# Varying a nanobody against ribosomal protein bS16

The target is small ribosomal subunit protein bS16 from Rickettsia bellii, and the binder is a 118-residue nanobody. All structures and binding effects here are computed rather than measured, so they may be mistaken.

Target sequence: MAVKIRLARGGAKKRPFYRVVVANATAPRDGDFLEKVGTYNPMLAKDSNERVVLKADRVEYWLKSGAKPTDRVARFIEQAGIALPEKVKKEMEVKLKNRKAKPSKKEAKEA

Starting design: EVQLVESGGGLVQPGGSLTLSCAASGSISGFINTAWYRQAPGKKRELVAGIFSHGVTSYADSVKGRFTISRDNAKNSVYLQMNSLRAEDTAVYYCAVILSTHYGPSHWGQGTLVTVSS

A model of the two together, with the target as the first chain:
Amino acid sequence: MAVKIRLARGGAKKRPFYRVVVANATAPRDGDFLEKVGTYNPMLAKDSNERVVLKADRVEYWLKSGAKPTDRVARFIEQAGIALPEKVKKEMEVKLKNRKAKPSKKEAKEA
Amino acid sequence: EVQLVESGGGLVQPGGSLTLSCAASGSISGFINTAWYRQAPGKKRELVAGIFSHGVTSYADSVKGRFTISRDNAKNSVYLQMNSLRAEDTAVYYCAVILSTHYGPSHWGQGTLVTVSS
């Protein structure tokens, strides 16, 4: 049974809030989960240390146990200074290679 | 403002050991993580090991069991003990601090070169 680390929606329609959860891959996105390992509040400032909060020891445990993070969660994990398993990093590299093989229609754009 | 200074790099034989040090010019207790990265020629900078403010550590698969990160809060310093060194560990090693997860590393040292060669 595959285990994922993913975002689960919460909050109000115009005030999104997410839990970072470990769940079976077959579970509904906003359904039951095995463990909450963090939060993501996009309403907070980008330099707030509360915008993305990860329970580093729990994330490390689940990664070692074979849980697969989604792309967004994997980026959060890297930016927090938590090492991703080599399999996950290789999957991200393949996605980047495939992206470079297609012309980008919108190249820069992020301030 | 925090400044980071790495030291301890050098030339070492395969199977040898080195200890890298990262001294901070100010308190690092306000950062969520302090980490070592490395960049080998022709490769992207990669995370090697991190130590969180509450003591949890993380290691890249390629260094697990060989490298140990530690912190001395009294000295505002972070260390990377590197054992059983291999040729593929040759890189410039950088110390970095992470203030918030969104931006990743916010401050970097200038790097220290480690060369593993016969």

Numbering runs sequentially along each chain, without an antibody scheme.

In the starting model, the binder's CDR3 loop lies against target Lys46 and Asp47 and reaches Val52, Phe76, Gln79 and Ala80. CDR1, CDR2 and framework Leu47 gather around the target loop from Ala80 to Ala83, and CDR2 also meets a helix, where binder Ser58 hydrogen-bonds to target Glu60. In the framework, Asp61 bonds to the backbone of target Glu86, and Glu46 forms a salt bridge with target Lys89.

## 1. Ser100Asp

Binder Ser100, in CDR3, rests against target Asp47. Modeling suggests that, with aspartate here, the binder loses affinity. The mutant has no reliable placement, but repulsion between neighboring carboxylates is a likely cause.

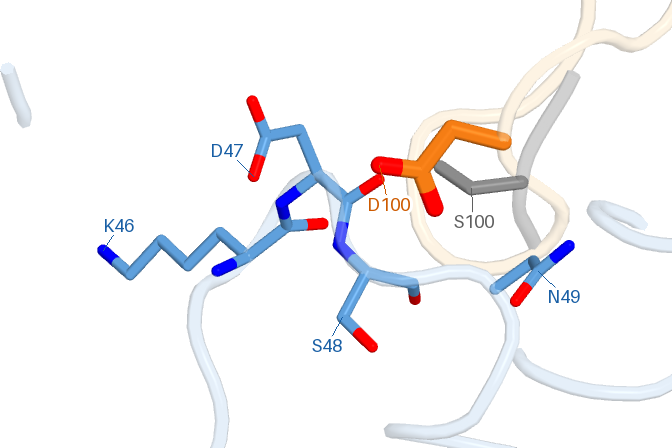
Ser100Asp laid onto the earlier pose, with the old side chain gray, the new one orange, and target Lys46, Asp47, Ser48 and Asn49 blue. Dashes in these pictures mark polar contacts in a single prediction; only those that persist from model to model count as bonds in the text.

## 2. Asn33Val

Binder Asn33, in CDR1, hydrogen-bonds to the backbone of target Ala80 and Gly81. The valine mutant, built from the starting design, is predicted to be much the weaker binder. Its position on the target is uncertain. A valine side chain cannot form hydrogen bonds, which probably costs the binder its hold on this loop.

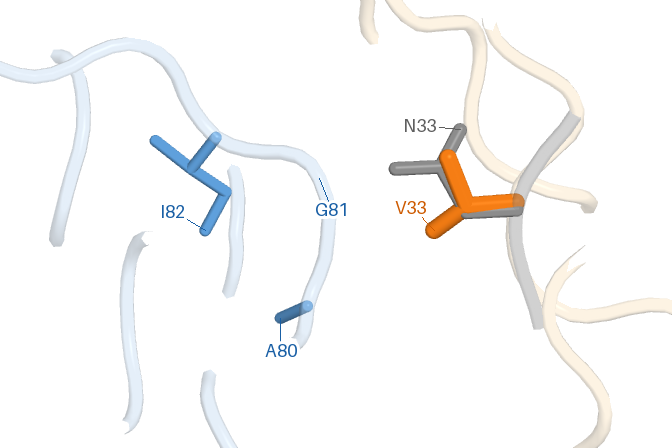
Asn33Val laid onto the earlier pose, beside target Ala80, Gly81 and Ile82.

## 3. Val56Leu

Binder Val56, in CDR2, sits against Ala56 and Asp57 of a target helix. Val56Leu is a large predicted loss for binding. No dependable pose emerges. Leucine is also hydrophobic but reaches farther, so it may crowd the helix.

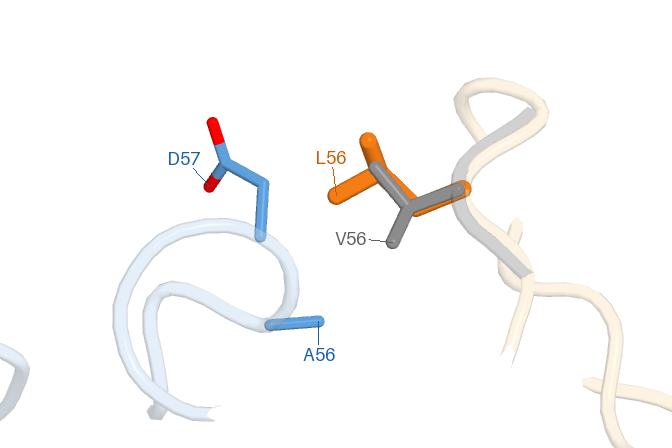
Val56Leu laid onto the earlier pose, beside target Ala56 and Asp57.

## 4. Gly104Ala

Binder Gly104, in CDR3, only grazes target Gln79. Modeling suggests that the change to alanine costs a great deal of affinity. The resulting complex is poorly defined. There may be no room for a methyl group, or the loop may need backbone angles that only glycine adopts easily.

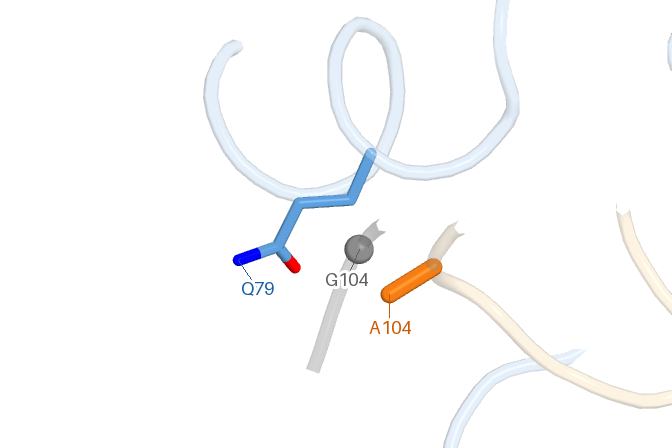
Gly104Ala beside target Gln79.

## 5. Ile98Leu

Binder Ile98, in CDR3, makes faint contact with target Gln79, Ala80 and Gly81. The leucine mutant is computed to bind far more weakly than the starting design. It cannot be placed with confidence, and such light contacts do not explain the loss. Isoleucine's branch near the backbone may help shape CDR3.

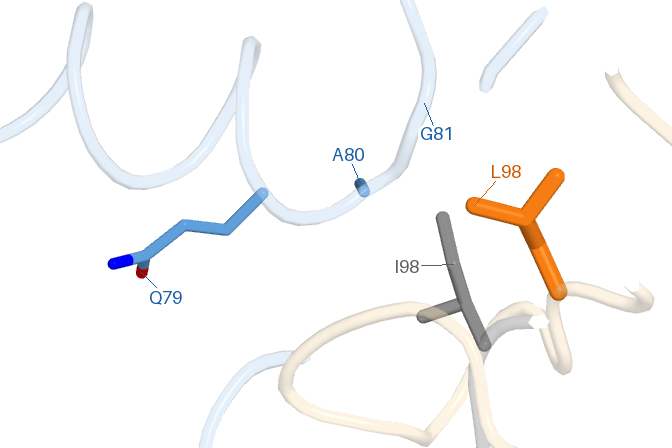
Ile98Leu near target Gln79, Ala80 and Gly81.

## 6. His102Asp

Binder His102, in CDR3, leans on target Lys46, and its backbone hydrogen-bonds to target Gln79. His102Asp is a heavy loss for modelled binding. No trustworthy arrangement results. Although aspartate could pair with the lysine, target Asp47 and the cost of stripping water from a carboxylate may outweigh that attraction.

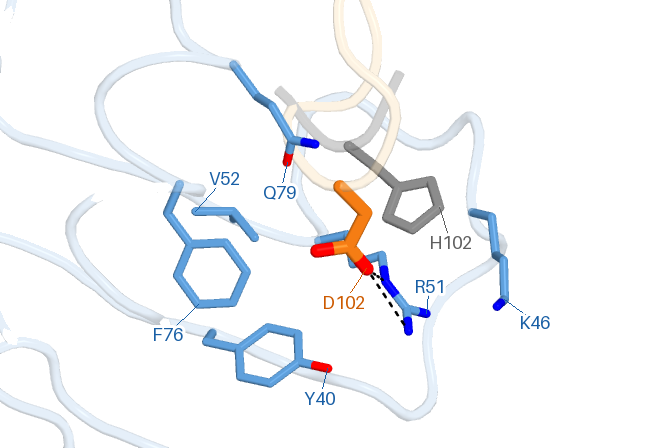
His102Asp among target Tyr40, Lys46, Arg51, Val52, Phe76 and Gln79.

## 7. Tyr103Arg

Binder Tyr103, in CDR3, lies against target Lys46 and Asp47. Modeling suggests that, with arginine here, the binder gains affinity, and this mutant becomes the best design so far.

Arg103 keeps contact with target Asp47 and hydrogen-bonds to its backbone and to target Asn49. Binder His102 trades its bond to target Gln79 for one to the Lys46 backbone and touches target Val52, while binder Thr101 loses contact with Gln79. A long, positive hydrogen-bond donor plausibly suits the surroundings of the target's aspartate.

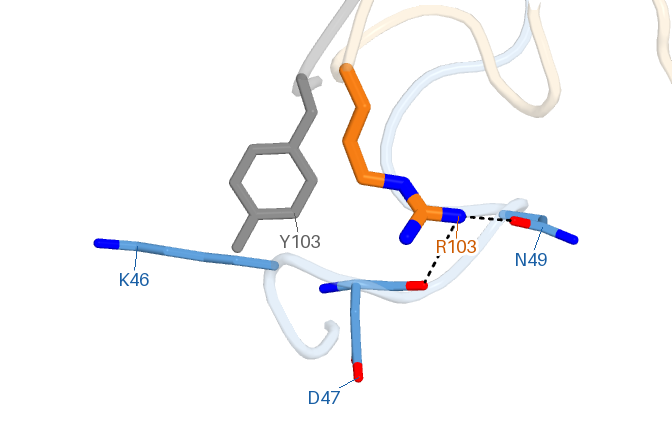
Tyr103Arg beside target Lys46, Asp47 and Asn49.

## 8. Tyr59Trp

Binder Tyr59, in CDR2, just brushes target Ala83. Built on the Arg103 design, the tryptophan mutant is predicted to be by far the weaker binder. Its binding geometry is unresolved. The larger ring might disturb neighboring residues, but the contacts offer no clear cause.

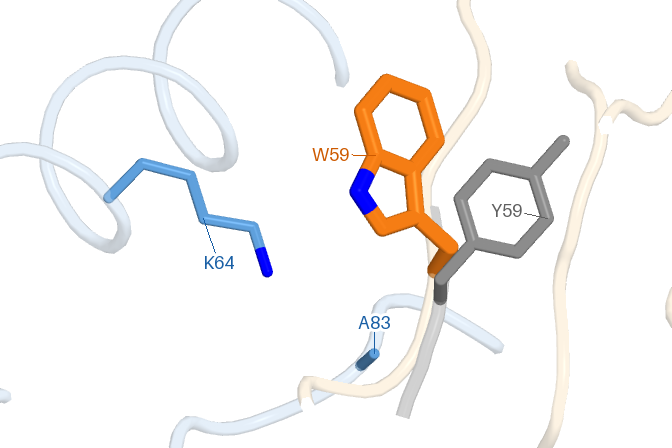
Tyr59Trp near target Lys64 and Ala83.

## 9. Leu99Ser

Binder Leu99, in CDR3, is in marginal contact with target Asn49. Leu99Ser is a large computed loss for binding. The model finds no convincing fit. Hydrophobic bulk here may support the CDR3 loop in a way that a small polar side chain cannot.

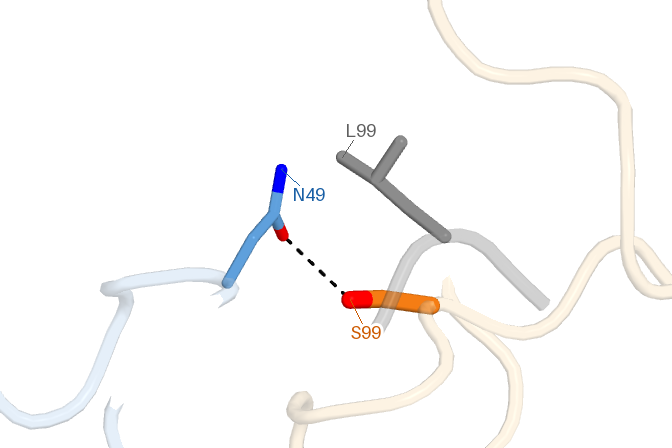
Leu99Ser beside target Asn49.

## 10. Thr101Ile

In the best design so far, Thr101 of CDR3 touches target Val52 and Ala80. Modeling suggests that the change to isoleucine brings a large gain in affinity, and it is carried forward with Arg103.

Ile101 nestles among target Val52, Val53, Leu54, Phe76, Gln79 and Ala80. It keeps threonine's branched shape but is larger and lacks the hydroxyl, so it probably fills this mostly hydrophobic patch between strand and helix better. Nearby, binder Ser100 gains contact with target Asp47 and a bond to the Lys46 backbone. Binder His102 gives up its own bond to that backbone and its contact with Val52, and bonds to target Arg51.

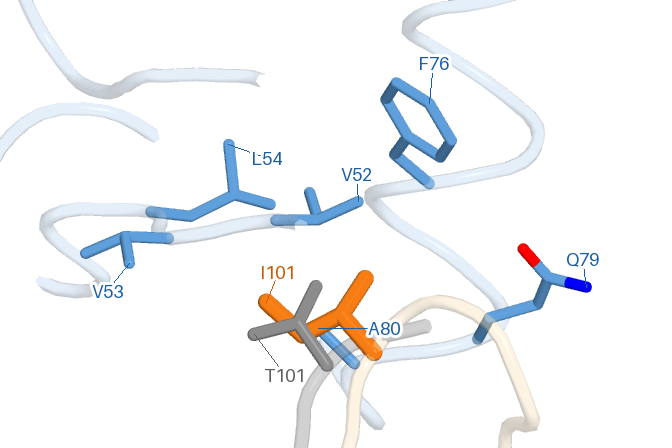
Thr101Ile among target Val52, Val53, Leu54, Phe76, Gln79 and Ala80.

## 11. Tyr59Trp

With Ile101 now in place, binder Tyr59 still scarcely reaches target Ala83. The tryptophan mutant of this design is expected to bind much more weakly.

Trp59 only skims target Lys64 and Ala83. Binder Phe52 slides from target Ala80 to Gly81, and binder Asn33 loses its bond to the Gly81 backbone. The bigger ring seems to unsettle the grip on this loop while adding little of its own.

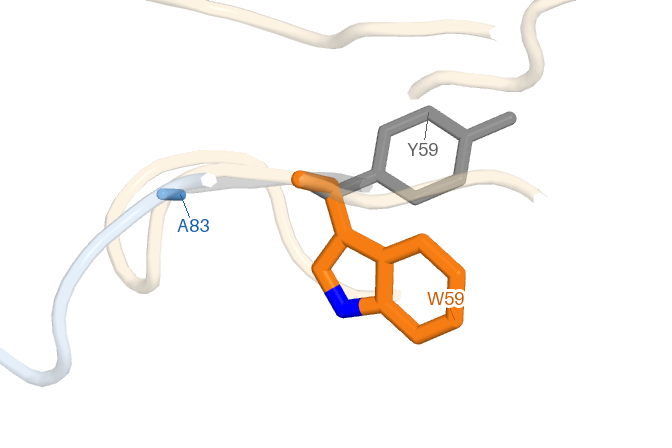
Tyr59Trp beside target Ala83.

## 12. His102Ser

Binder His102 now rests on target Lys46 and Arg51, hydrogen-bonds to Arg51, and again bonds through its backbone to target Gln79. His102Ser is roughly binding-neutral in the prediction, and histidine stays. Serine makes the same contacts, suggesting that a small, neutral polar group can stand in for the ring.

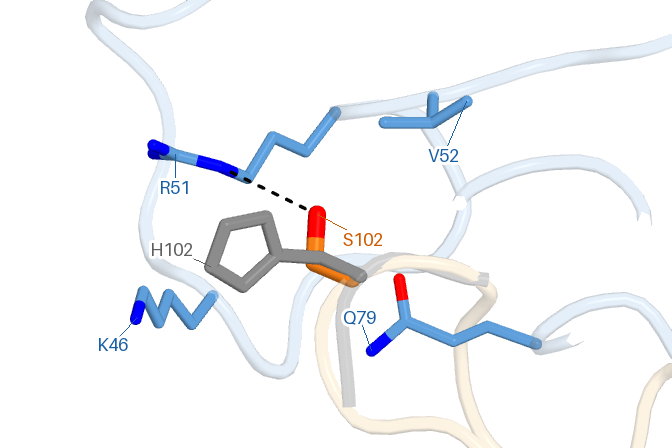
His102Ser among target Lys46, Arg51, Val52 and Gln79.

## 13. His102Gly

This change removes the binder side chain that meets target Lys46 and Arg51. Modeling suggests that the binder loses affinity. Gly102 lacks the earlier hydrogen bonds and only grazes target Lys46, Val52 and Gln79, while binder Ile98 loses its packing against target Ala80. Set beside serine, this implies that even a small polar side chain is useful, though glycine may also loosen the loop.

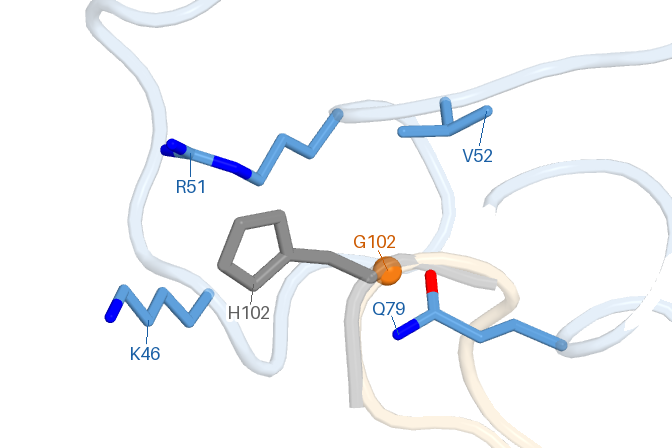
His102Gly among target Lys46, Arg51, Val52 and Gln79.

## 14. Arg103Gly

In the best design so far, binder Arg103 lies along target Lys46 and Asp47, without its earlier hydrogen bonds. The glycine mutant is predicted to be the weaker binder. Only a faint contact with Lys46 remains. Lost packing and the missing positive charge near Asp47 could both contribute.

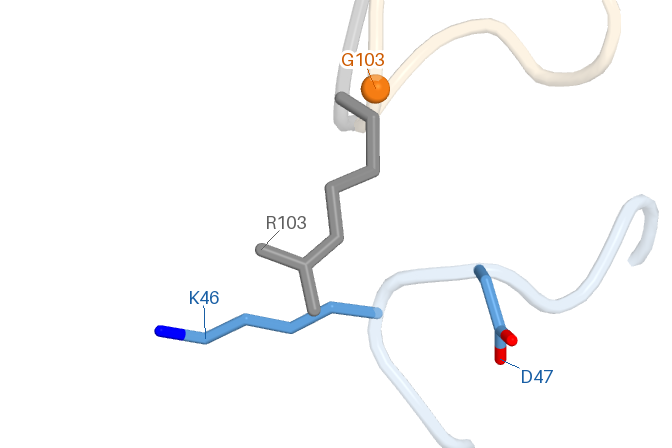
Arg103Gly beside target Lys46 and Asp47.

## 15. Gly104Gln

Binder Gly104 still makes only glancing contact with target Gln79. Gly104Gln is a large predicted loss for binding. The mutant has no well-defined pose. Since small alanine and longer, polar glutamine fare alike, the position probably depends on glycine's size or backbone freedom.

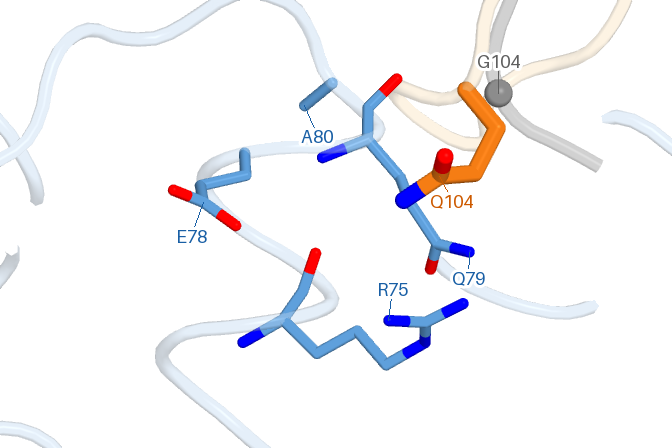
Gly104Gln laid onto the earlier pose, near target Arg75, Glu78, Gln79 and Ala80.

## 16. Leu99Phe

Binder Leu99 now sits at the fringe of target Asp47 and Asn49. Modeling suggests that, with phenylalanine here, the binder gains affinity, and the change joins Ile101 and Arg103.

Phe99 presses against target Asn49, and binder Ser100 adds a bond to the backbone of target Ser48, although binder Phe52 loses contact with target Ala80. The ring appears to span a gap that leucine leaves. A preference for hydrophobic bulk also fits the serine result at this position.

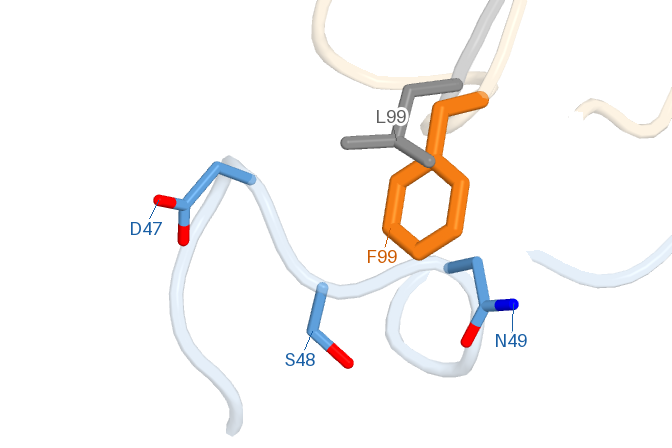
Leu99Phe beside target Asp47, Ser48 and Asn49.

## 17. His102Thr

Binder His102 retains its contacts with target Lys46, Arg51 and Gln79. Built on the Phe99 design, the threonine mutant is computed to be much the weaker binder.

The binder shifts on the target, and the backbone of its Thr102 bonds to target Arg99 instead. Binder Ser58 and Phe99 lose their packing against target Ile82 and Asn49, respectively, and binder Ser100 loses its bond to target Ser48. Because serine is tolerated, threonine's extra methyl, branching next to the backbone, is the likely difficulty.

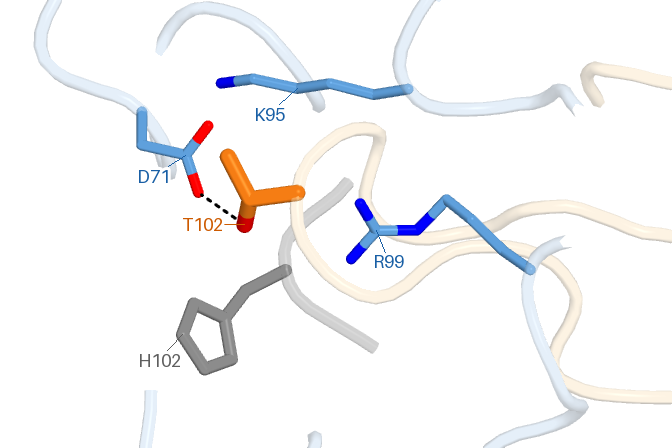
His102Thr with the old binder laid onto the new pose, near target Asp71, Lys95 and Arg99.

## The best design and what the target favors

The best design overall carries Leu99Phe, Thr101Ile and Tyr103Arg, all in CDR3. It is predicted to bind far better than the start, and its interface is modelled with confidence.

Final design: EVQLVESGGGLVQPGGSLTLSCAASGSISGFINTAWYRQAPGKKRELVAGIFSHGVTSYADSVKGRFTISRDNAKNSVYLQMNSLRAEDTAVYYCAVIFSIHRGPSHWGQGTLVTVSS

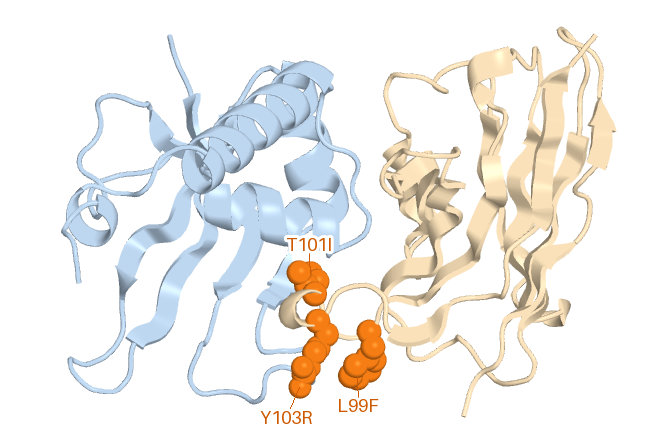
The whole final complex, with the target pale blue, the binder pale orange, and the side chains from Leu99Phe, Thr101Ile and Tyr103Arg as orange spheres.

The predictions favor a CDR3 that fills the target's hydrophobic patch around Val52, Leu54 and Phe76, with isoleucine at binder position 101 giving the largest gain. Along the target loop from Lys46 to Arg51, they favor a binder with a large hydrophobic ring at 99, serine over aspartate at 100, histidine or serine at 102, and a long, positive arginine at 103.

Elsewhere on the binder, they favor keeping Asn33 for its hydrogen bonds to the target backbone and compact Val56 against the helix. Binder Leu47, Phe52, Ser58 and Asp61 also carry the modelled interface, though no mutant tests them.

The predictions weigh against aspartate at binder positions 100 and 102, threonine at 102, and trimming to serine at 99 or glycine at 102 or 103. They also favor leaving binder Tyr59, Ile98 and Gly104 alone. These residues touch the target only lightly, yet every replacement tried brings a large computed loss.